# Designing an antibody Fv against a PriB/PriC domain protein

The target is the primosomal replication protein PriB/PriC domain protein from Xanthomonadaceae.

Target sequence: MPTPAQTMLEMYLAAEAAVLQGQSFRMGERQLNRADLAEIRAGRREWEAKVNMQARGGGRVSVSLADFRERE

Starting Fv, numbered sequentially along each chain: VH: QVQLVQSGAEVKKPGASVKVSCKAFGYAFRMYAIHWVRQAPGQGLEWVGWIIPRDGDTRYAQKFQGRVTMTRDTSISTAYMELSRLRSDDTAVYYCARDPYFIDIHYLDYWGQGTMVTVSS VL: DIQMTQSPSSVSASVGDRVTIACQASQSISDKLNWYQQRPGKAPQLLIYKANYLESGVPSRFSGSGSGTDFTLTINSLQPEDFATYYCQQYDSVPFTFGGGTKLEIK

Computed backbone of the complex, before any changes:
Amino acid sequence: MPTPAQTMLEMYLAAEAAVLQGQSFRMGERQLNRADLAEIRAGRREWEAKVNMQARGGGRVSVSLADFRERE
Amino acid sequence: QVQLVQSGAEVKKPGASVKVSCKAFGYAFRMYAIHWVRQAPGQGLEWVGWIIPRDGDTRYAQKFQGRVTMTRDTSISTAYMELSRLRSDDTAVYYCARDPYFIDIHYLDYWGQGTMVTVSS
Amino acid sequence: DIQMTQSPSSVSASVGDRVTIACQASQSISDKLNWYQQRPGKAPQLLIYKANYLESGVPSRFSGSGSGTDFTLTINSLQPEDFATYYCQQYDSVPFTFGGGTKLEIK
């Protein structure tokens, strides 16, 4: 059963795929389109990081998000 | 590095208005909701309302209807809460907080540092 | 409005103790409940959302349980940094009300 963070990541992945195909995507009460692509990608990266931290046992040391991104 | 930075403390007289700002850093501002929560000295947390920055839609707790206005400026990633006709029992720390805004799930994962609003004669 | 009642309002405990904090909703909210920790002079921080999911970086000694109207936060093996005030919050319907808080003090 997916966690809420996994569900959020899956929604951002679906939104990205849809808008790249020229379609709109409903995320909750929001309608997203191709103009939102940069923001959709930013959300996907944030939620990928959260899901990856959960897979490694719930957390990293205090700088873990920065370490994962760049990841410093 | 998600961060919410709020404007500084305010001292106001009864009957005045106050506008508190909340500048967002490190995330796509339009993709998340912003809630406002207040805390009177020595008291618990009280939900004031929320704004959806993408379209400006708002919801307010009934006790604040007619006195609170929440707005945003997406170009500078900033949310605002204005409270009018202030009275002494509006004295509180006002927090902004971020909500990932899923379908059917709402929680406040990052909070601003708080803004003290003091209402005194 | 949904009313959230926390108990106890305060509790004294020692490092290493197990503490349970209760939160009761005035109507069923299914699992739509969050827990926050607030240290003195600081903004609240999210601990648990959707009744029993730990936020990233929250130690595993914290756990949440319950559904419907009755919820608990459990802290196993208290640490010095856990002495704070704890708030539940429902998000089933607007306004998203908080409980009155439970102050956890060192004995």

All structures and binding outcomes here are computed predictions, with no experimental measurements behind them.

## The heavy-chain loops

Trial 1 makes heavy-chain replacements R30K and Y110S in the template, the best design so far. Heavy-chain R30 forms salt bridges with target D36 and E39, while Y110 has no stable contact. Binding is predicted to be impaired. K30 only grazes E39, and S110 stays uninvolved. Lysine keeps the charge but probably cannot span the acids as arginine's broad guanidinium group does.

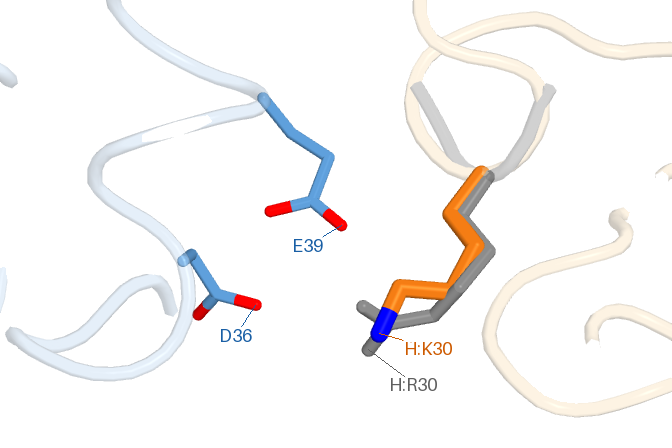
Heavy-chain R30K beside target D36 and E39, with the old side chain gray, the new one orange and the target's residues blue. Only one of the repeated predictions is pictured each time, with dashes for its possible hydrogen bonds; the description keeps to bonds found in a majority of the models.

Trial 2 combines heavy-chain M31F and R54Y. M31 rests against target Y12, L32 and E39; R54 lies against target R30, hydrogen-bonds to the Q31 backbone and pairs with D36. These replacements in the binder weaken predicted binding. F31 adds target I40, while Y54 gains L32 but loses the salt bridge, and heavy-chain D57 nears the like-charged target E29. The electrostatic cost may outweigh the added packing.

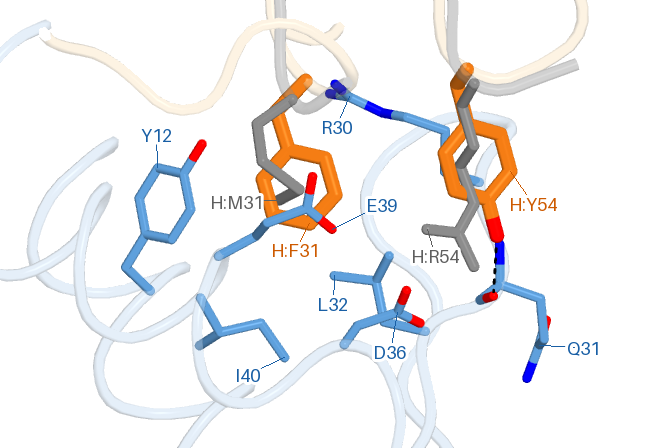
Heavy-chain M31F and R54Y with target Y12, R30, L32, D36 and I40.

Trial 3 introduces heavy-chain R98L and F102W. R98 forms a salt bridge with target E46, close to target K50, and F102 touches target M8. The variant's predicted affinity is far lower than the template's. No reliable binding geometry emerges, so the cause is uncertain: E46 may need its charged partner, or tryptophan may be too bulky.

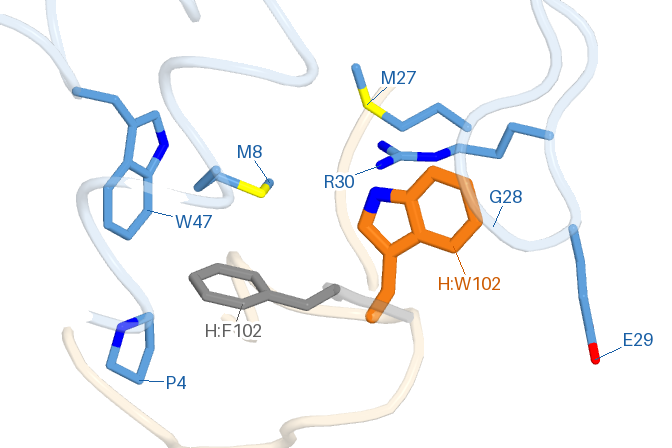
Heavy-chain F102W, laid onto the earlier design's pose, near target P4, M8, M27 and W47.

Trial 4 pairs heavy-chain M31F with Y101H. M31 occupies the target's Y12 and L32 patch, while Y101 hydrogen-bonds to target E29 and meets target R30 through packing and a backbone hydrogen bond. Engineered into the template, the pair greatly loosens modelled binding. The complex is too uncertain to assign contacts, though histidine may lack tyrosine's reach.

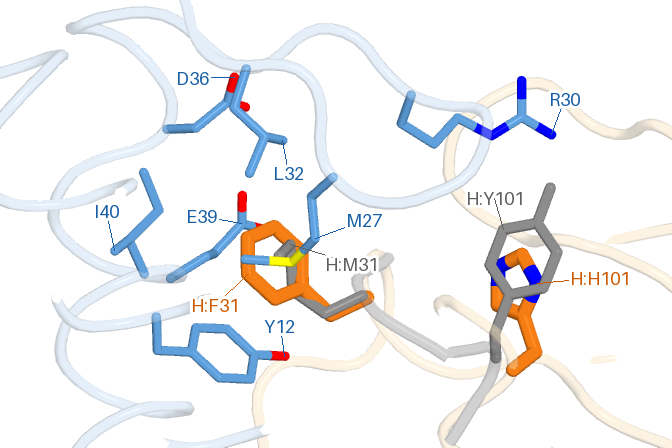
Heavy-chain M31F and Y101H with target Y12, M27, R30 and L32.

Trial 5 tests heavy-chain F102Y and Y110M. Of the original residues, only F102 steadily touches the target, at M8. The replacements make predicted binding weaker. Y102 reaches target M8 and M11, M110 makes no lasting contact, and heavy-chain Y101 loses its hydrogen bond to target E29. The added hydroxyl may suit these nonpolar methionines poorly or displace the loop.

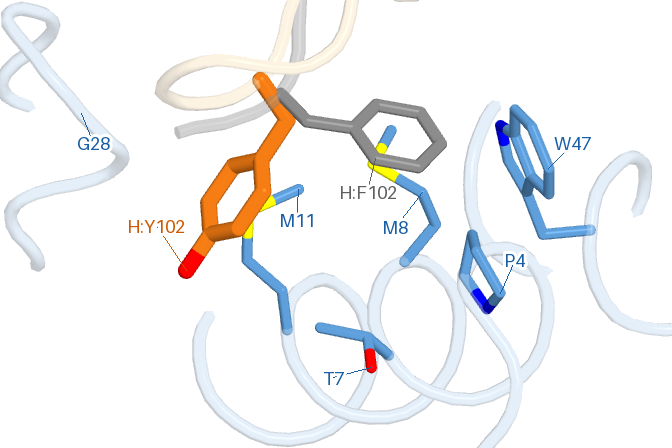
Heavy-chain F102Y near target T7, M8 and M11.

Trial 6 combines heavy-chain M31Q, at the contact with target Y12, L32 and E39, and Y101H, at the contact with target E29 and R30. In binding terms, the variant is predicted to be severely impaired. It has no dependable placement on the target. Y101H is shared with trial 4 and is therefore suspect, but polar glutamine could also disfavor a largely hydrophobic patch.

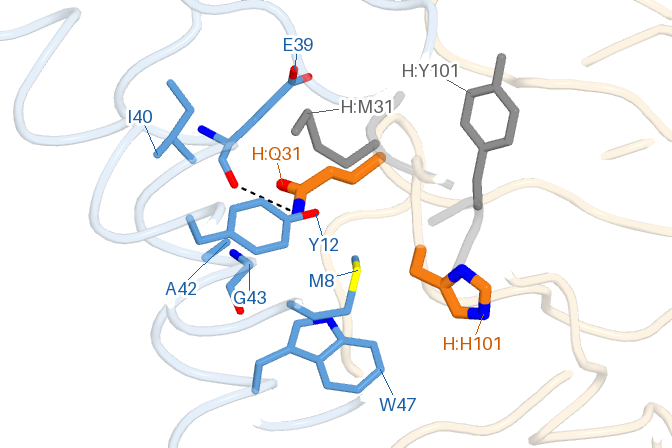
Heavy-chain M31Q and Y101H with target M8, Y12, E39 and W47.

## The light-chain edge and the target's long helix

Trial 7 makes heavy-chain I103T and light-chain Y49L. I103 sits against target G28, and the framework residue Y49 against target P4. These changes in the binder strengthen predicted binding, and both enter the template. T103 only brushes G28, L49 keeps the P4 contact, and light-chain S56 gains a hydrogen bond to target Q54. Smaller side chains may let the light chain settle more favorably, though neither replacement can be credited alone.

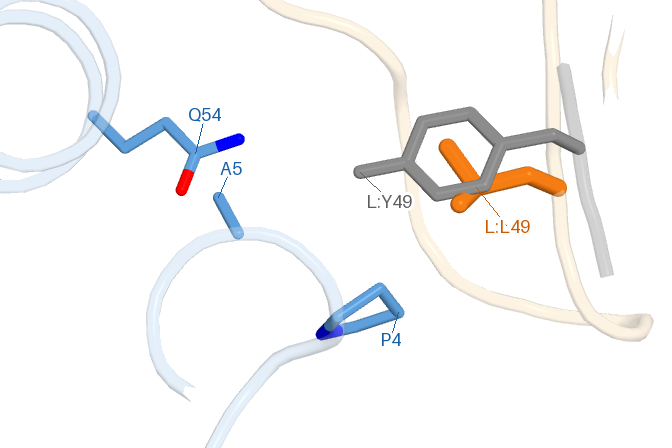
Light-chain Y49L beside target P4, A5 and Q54.

Trial 8 introduces heavy-chain Y32W and R98H. Y32 hydrogen-bonds to target E46 and W47, and R98 pairs with E46. Against the template, expected affinity is much lower. The model yields no trustworthy arrangement. As in trial 3, disrupting the polar network around E46 is a plausible cause.

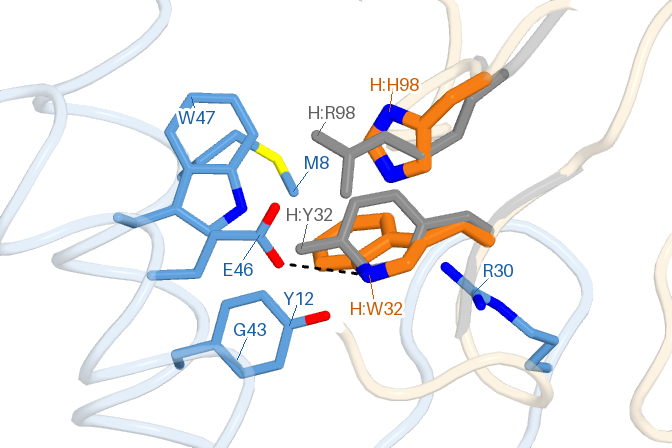
Heavy-chain Y32W and R98H with target G43, E46 and W47.

Trial 9 combines heavy-chain R54Y with light-chain S56T. R54 contacts target R30, Q31 and D36, while S56 hydrogen-bonds to target Q54. Built into the template, the pair tightens predicted binding and is carried forward. Y54 lies against target R30, L32 and D36 and hydrogen-bonds to D36. T56 keeps the Q54 bond and adds packing against target M53, presumably through its extra methyl group.

These gains apparently outweigh the renewed approach of heavy-chain D57 to target E29. In trial 2, R54Y had a different partner and template and made no bond to D36, so its value may depend on context.

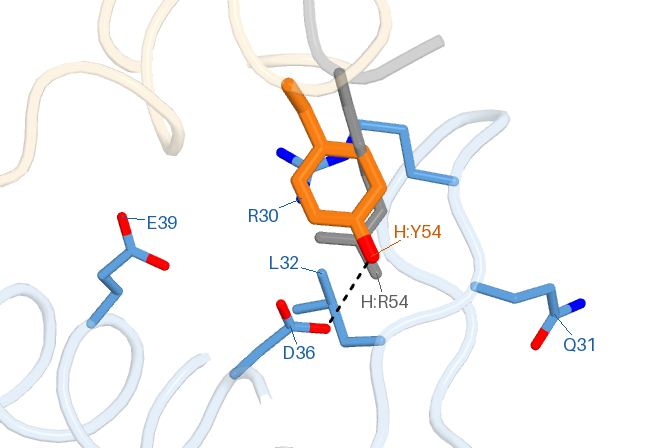
Heavy-chain R54Y with target R30, Q31, L32 and D36.

## CDR-H1 and the surrounding loops

Trial 10 removes hydroxyl groups through heavy-chain Y32F and Y101F. Y32 hydrogen-bonds to target E46 and W47 and leans on W47, whereas Y101 has no persistent contact in this template. The replacements make computed binding weaker. F32 only skims target R30, E46 and W47, while F101 makes a backbone hydrogen bond to target R30. Losing the Y32 hydroxyl is the likelier cost.

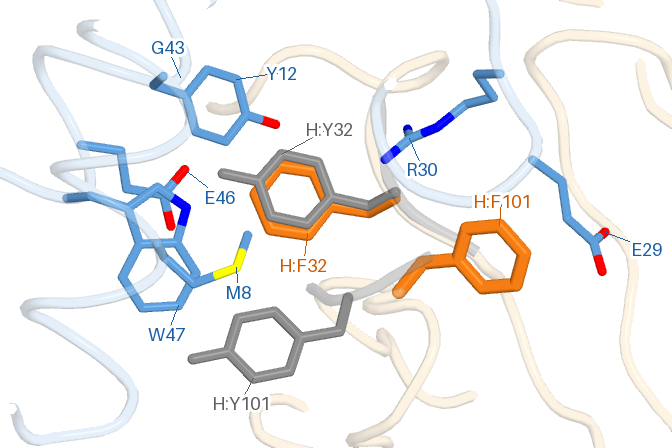
Heavy-chain Y32F and Y101F with target E29, R30, E46 and W47.

Trial 11 pairs heavy-chain Y32N with light-chain E55W. Y32 engages target E46 and W47, and E55 forms a salt bridge with target K50. Binding is predicted to be greatly impaired. N32 makes only glancing contact with target R30, W55 rests on target W47 and K50, and light-chain Y53 gains a hydrogen bond to target Q54. These additions seem a poor exchange for the original hydrogen bonds and charge pairing.

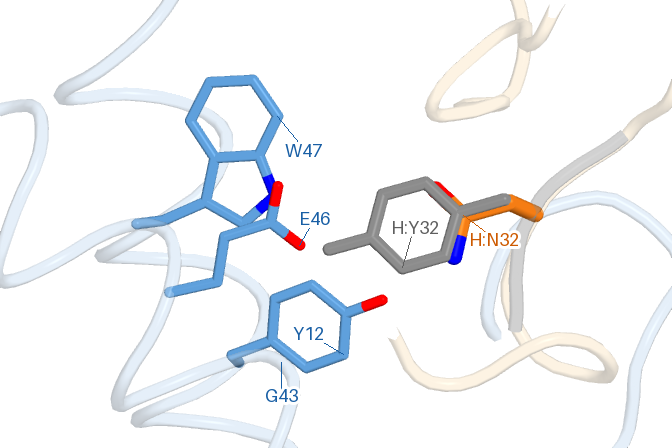
Heavy-chain Y32N near target Y12, G43, E46 and W47.

Trial 12 makes heavy-chain M31D and light-chain Y53L. M31 touches target Y12, L32 and E39, and Y53 covers target T3 and P4. In the binder, these replacements sharply weaken predicted binding. No credible bound structure results. Aspartate would plausibly suffer in a hydrophobic patch beside the negative E39, but losing the light-chain ring may also matter.

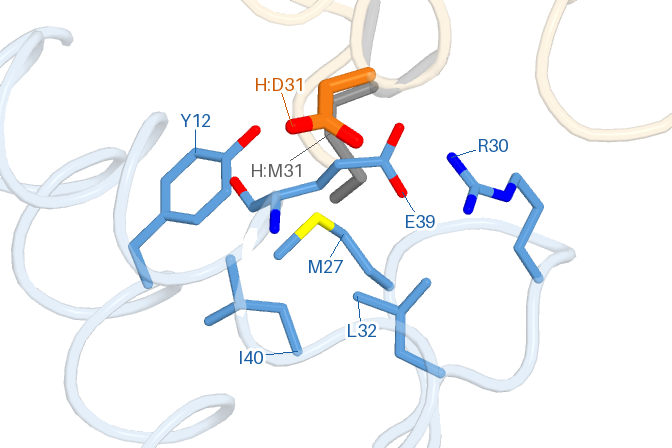
Heavy-chain M31D, laid onto the earlier design's pose, near target Y12, L32 and E39.

Trial 13 introduces heavy-chain R30N and M31L. The arginine bridges target D36 and E39, and the methionine meets target Y12, L32 and E39. Predicted affinity is lower than the template's. The binder shifts, bringing heavy-chain I52 against target R30. L31 keeps the methionine's packing partners and adds a backbone hydrogen bond to target R30, but N30 scarcely reaches the target. As in trial 1, the lost salt bridges are the probable cause.

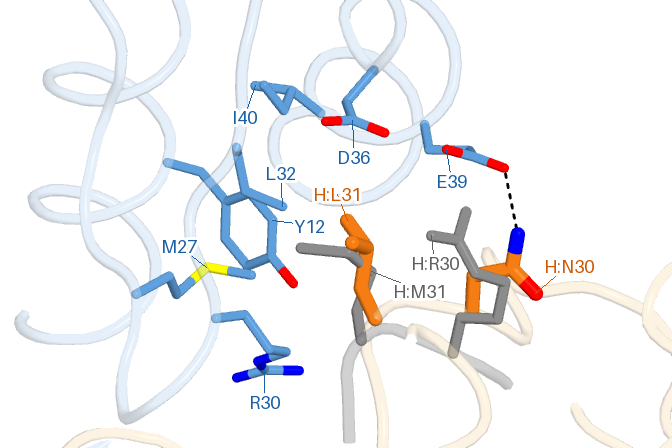
Heavy-chain R30N and M31L with target Y12, L32, D36 and E39.

Trial 14 tests heavy-chain M31F and Y101N. M31 lies against target Y12, L32 and E39, while Y101 lacks a stable partner. Placed in the template, the pair loosens modelled binding considerably. F31 adds target I40, and both new residues make backbone hydrogen bonds to target R30. However, heavy-chain R30 loses its packing against target E39, and heavy-chain Y54 loses its hold on target D36. The rigid phenyl ring may disturb its neighbors, although M31F is never tested alone.

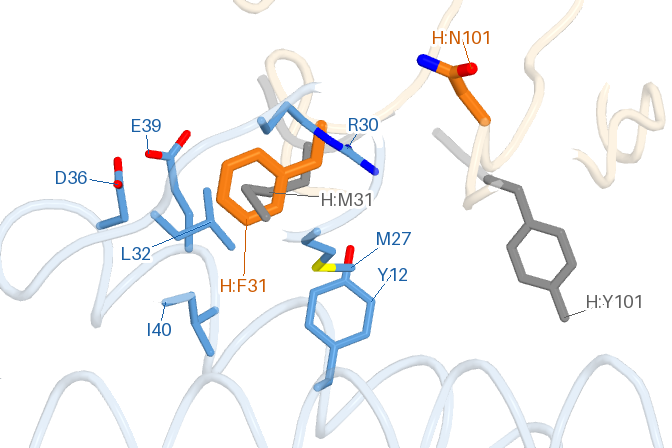
Heavy-chain M31F and Y101N with target R30, D36, E39 and I40.

## The target's N-terminal helix

Trial 15 combines the light-chain reversion L49Y with light-chain K50L. L49 rests on target P4, which K50 only grazes. The replacements make predicted binding weaker. Both new residues pack against P4, so the contacts do not explain the loss. The result is consistent with trial 7 in favoring leucine at position 49.

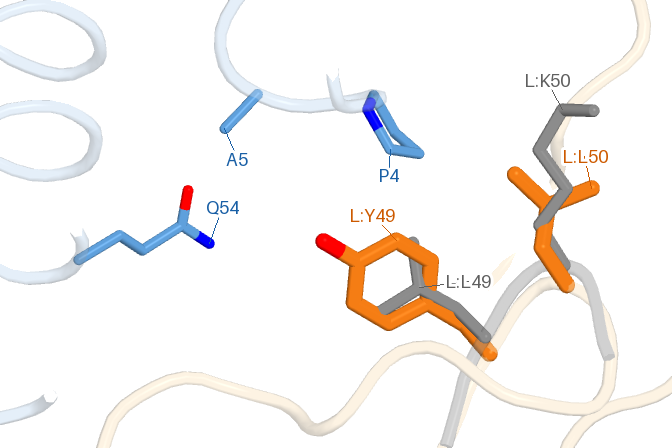
Light-chain L49Y and K50L beside target P4, A5 and Q54.

Trial 16 makes heavy-chain F102L and T103H. In this template, F102 lightly touches target M27, and T103 brushes target G28. Binding is predicted to be essentially unchanged, and the template stays. L102 nestles among target T7, M8, M11 and M27, H103 remains marginal, and heavy-chain P100 gains contact with M8. Why the extra packing brings no clear benefit is not evident.

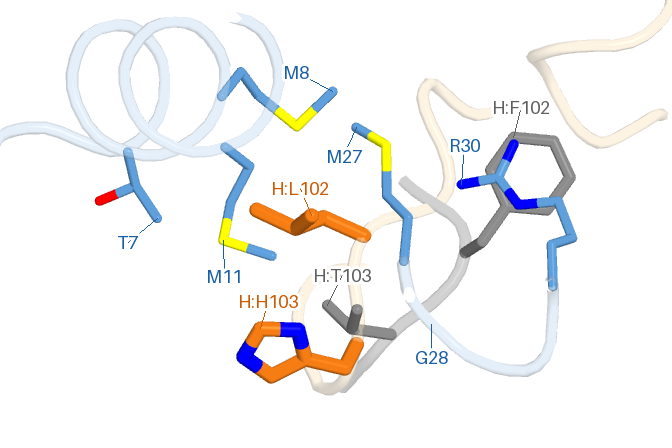
Heavy-chain F102L and T103H with target T7, M8, M11, M27 and G28.

## The whole interface

The best design is the template from trial 9, carrying heavy-chain R54Y and I103T and light-chain Y49L and S56T. It is predicted to bind far better than the starting Fv, and its interface is modelled with confidence.

Final sequence: VH: QVQLVQSGAEVKKPGASVKVSCKAFGYAFRMYAIHWVRQAPGQGLEWVGWIIPYDGDTRYAQKFQGRVTMTRDTSISTAYMELSRLRSDDTAVYYCARDPYFTDIHYLDYWGQGTMVTVSS VL: DIQMTQSPSSVSASVGDRVTIACQASQSISDKLNWYQQRPGKAPQLLILKANYLETGVPSRFSGSGSGTDFTLTINSLQPEDFATYYCQQYDSVPFTFGGGTKLEIK

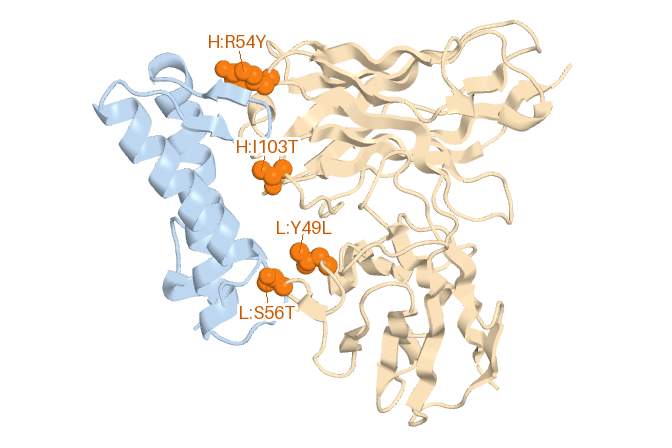
The final complex, with the target pale blue, the binder pale orange and the side chains that differ from the start as orange spheres.

The predictions favor a binder that matches the charges along the target's long helix: arginine at heavy-chain 30 for D36 and E39, arginine at heavy-chain 98 for E46, and glutamate at light-chain 55 for target K50. On the heavy chain, they also favor tyrosine at 32 to hydrogen-bond with target E46 and W47, and flexible, nonpolar methionine at 31 against target Y12 and L32. Heavy-chain A28 and P100 supply further packing but are untested.

Around this core, the favored combinations are heavy-chain Y54 with light-chain T56, which mix packing with hydrogen bonding, and the smaller heavy-chain T103 with light-chain L49. The latter joins light-chain Y53 against target P4.

Because replacements come in pairs, single-position preferences remain inferences. With that caution, the predictions argue against giving up the core salt bridges, replacing heavy-chain Y32 or Y101, or putting aromatic, polar or acidic residues at heavy-chain 31. They favor added packing only where the core's polar contacts survive.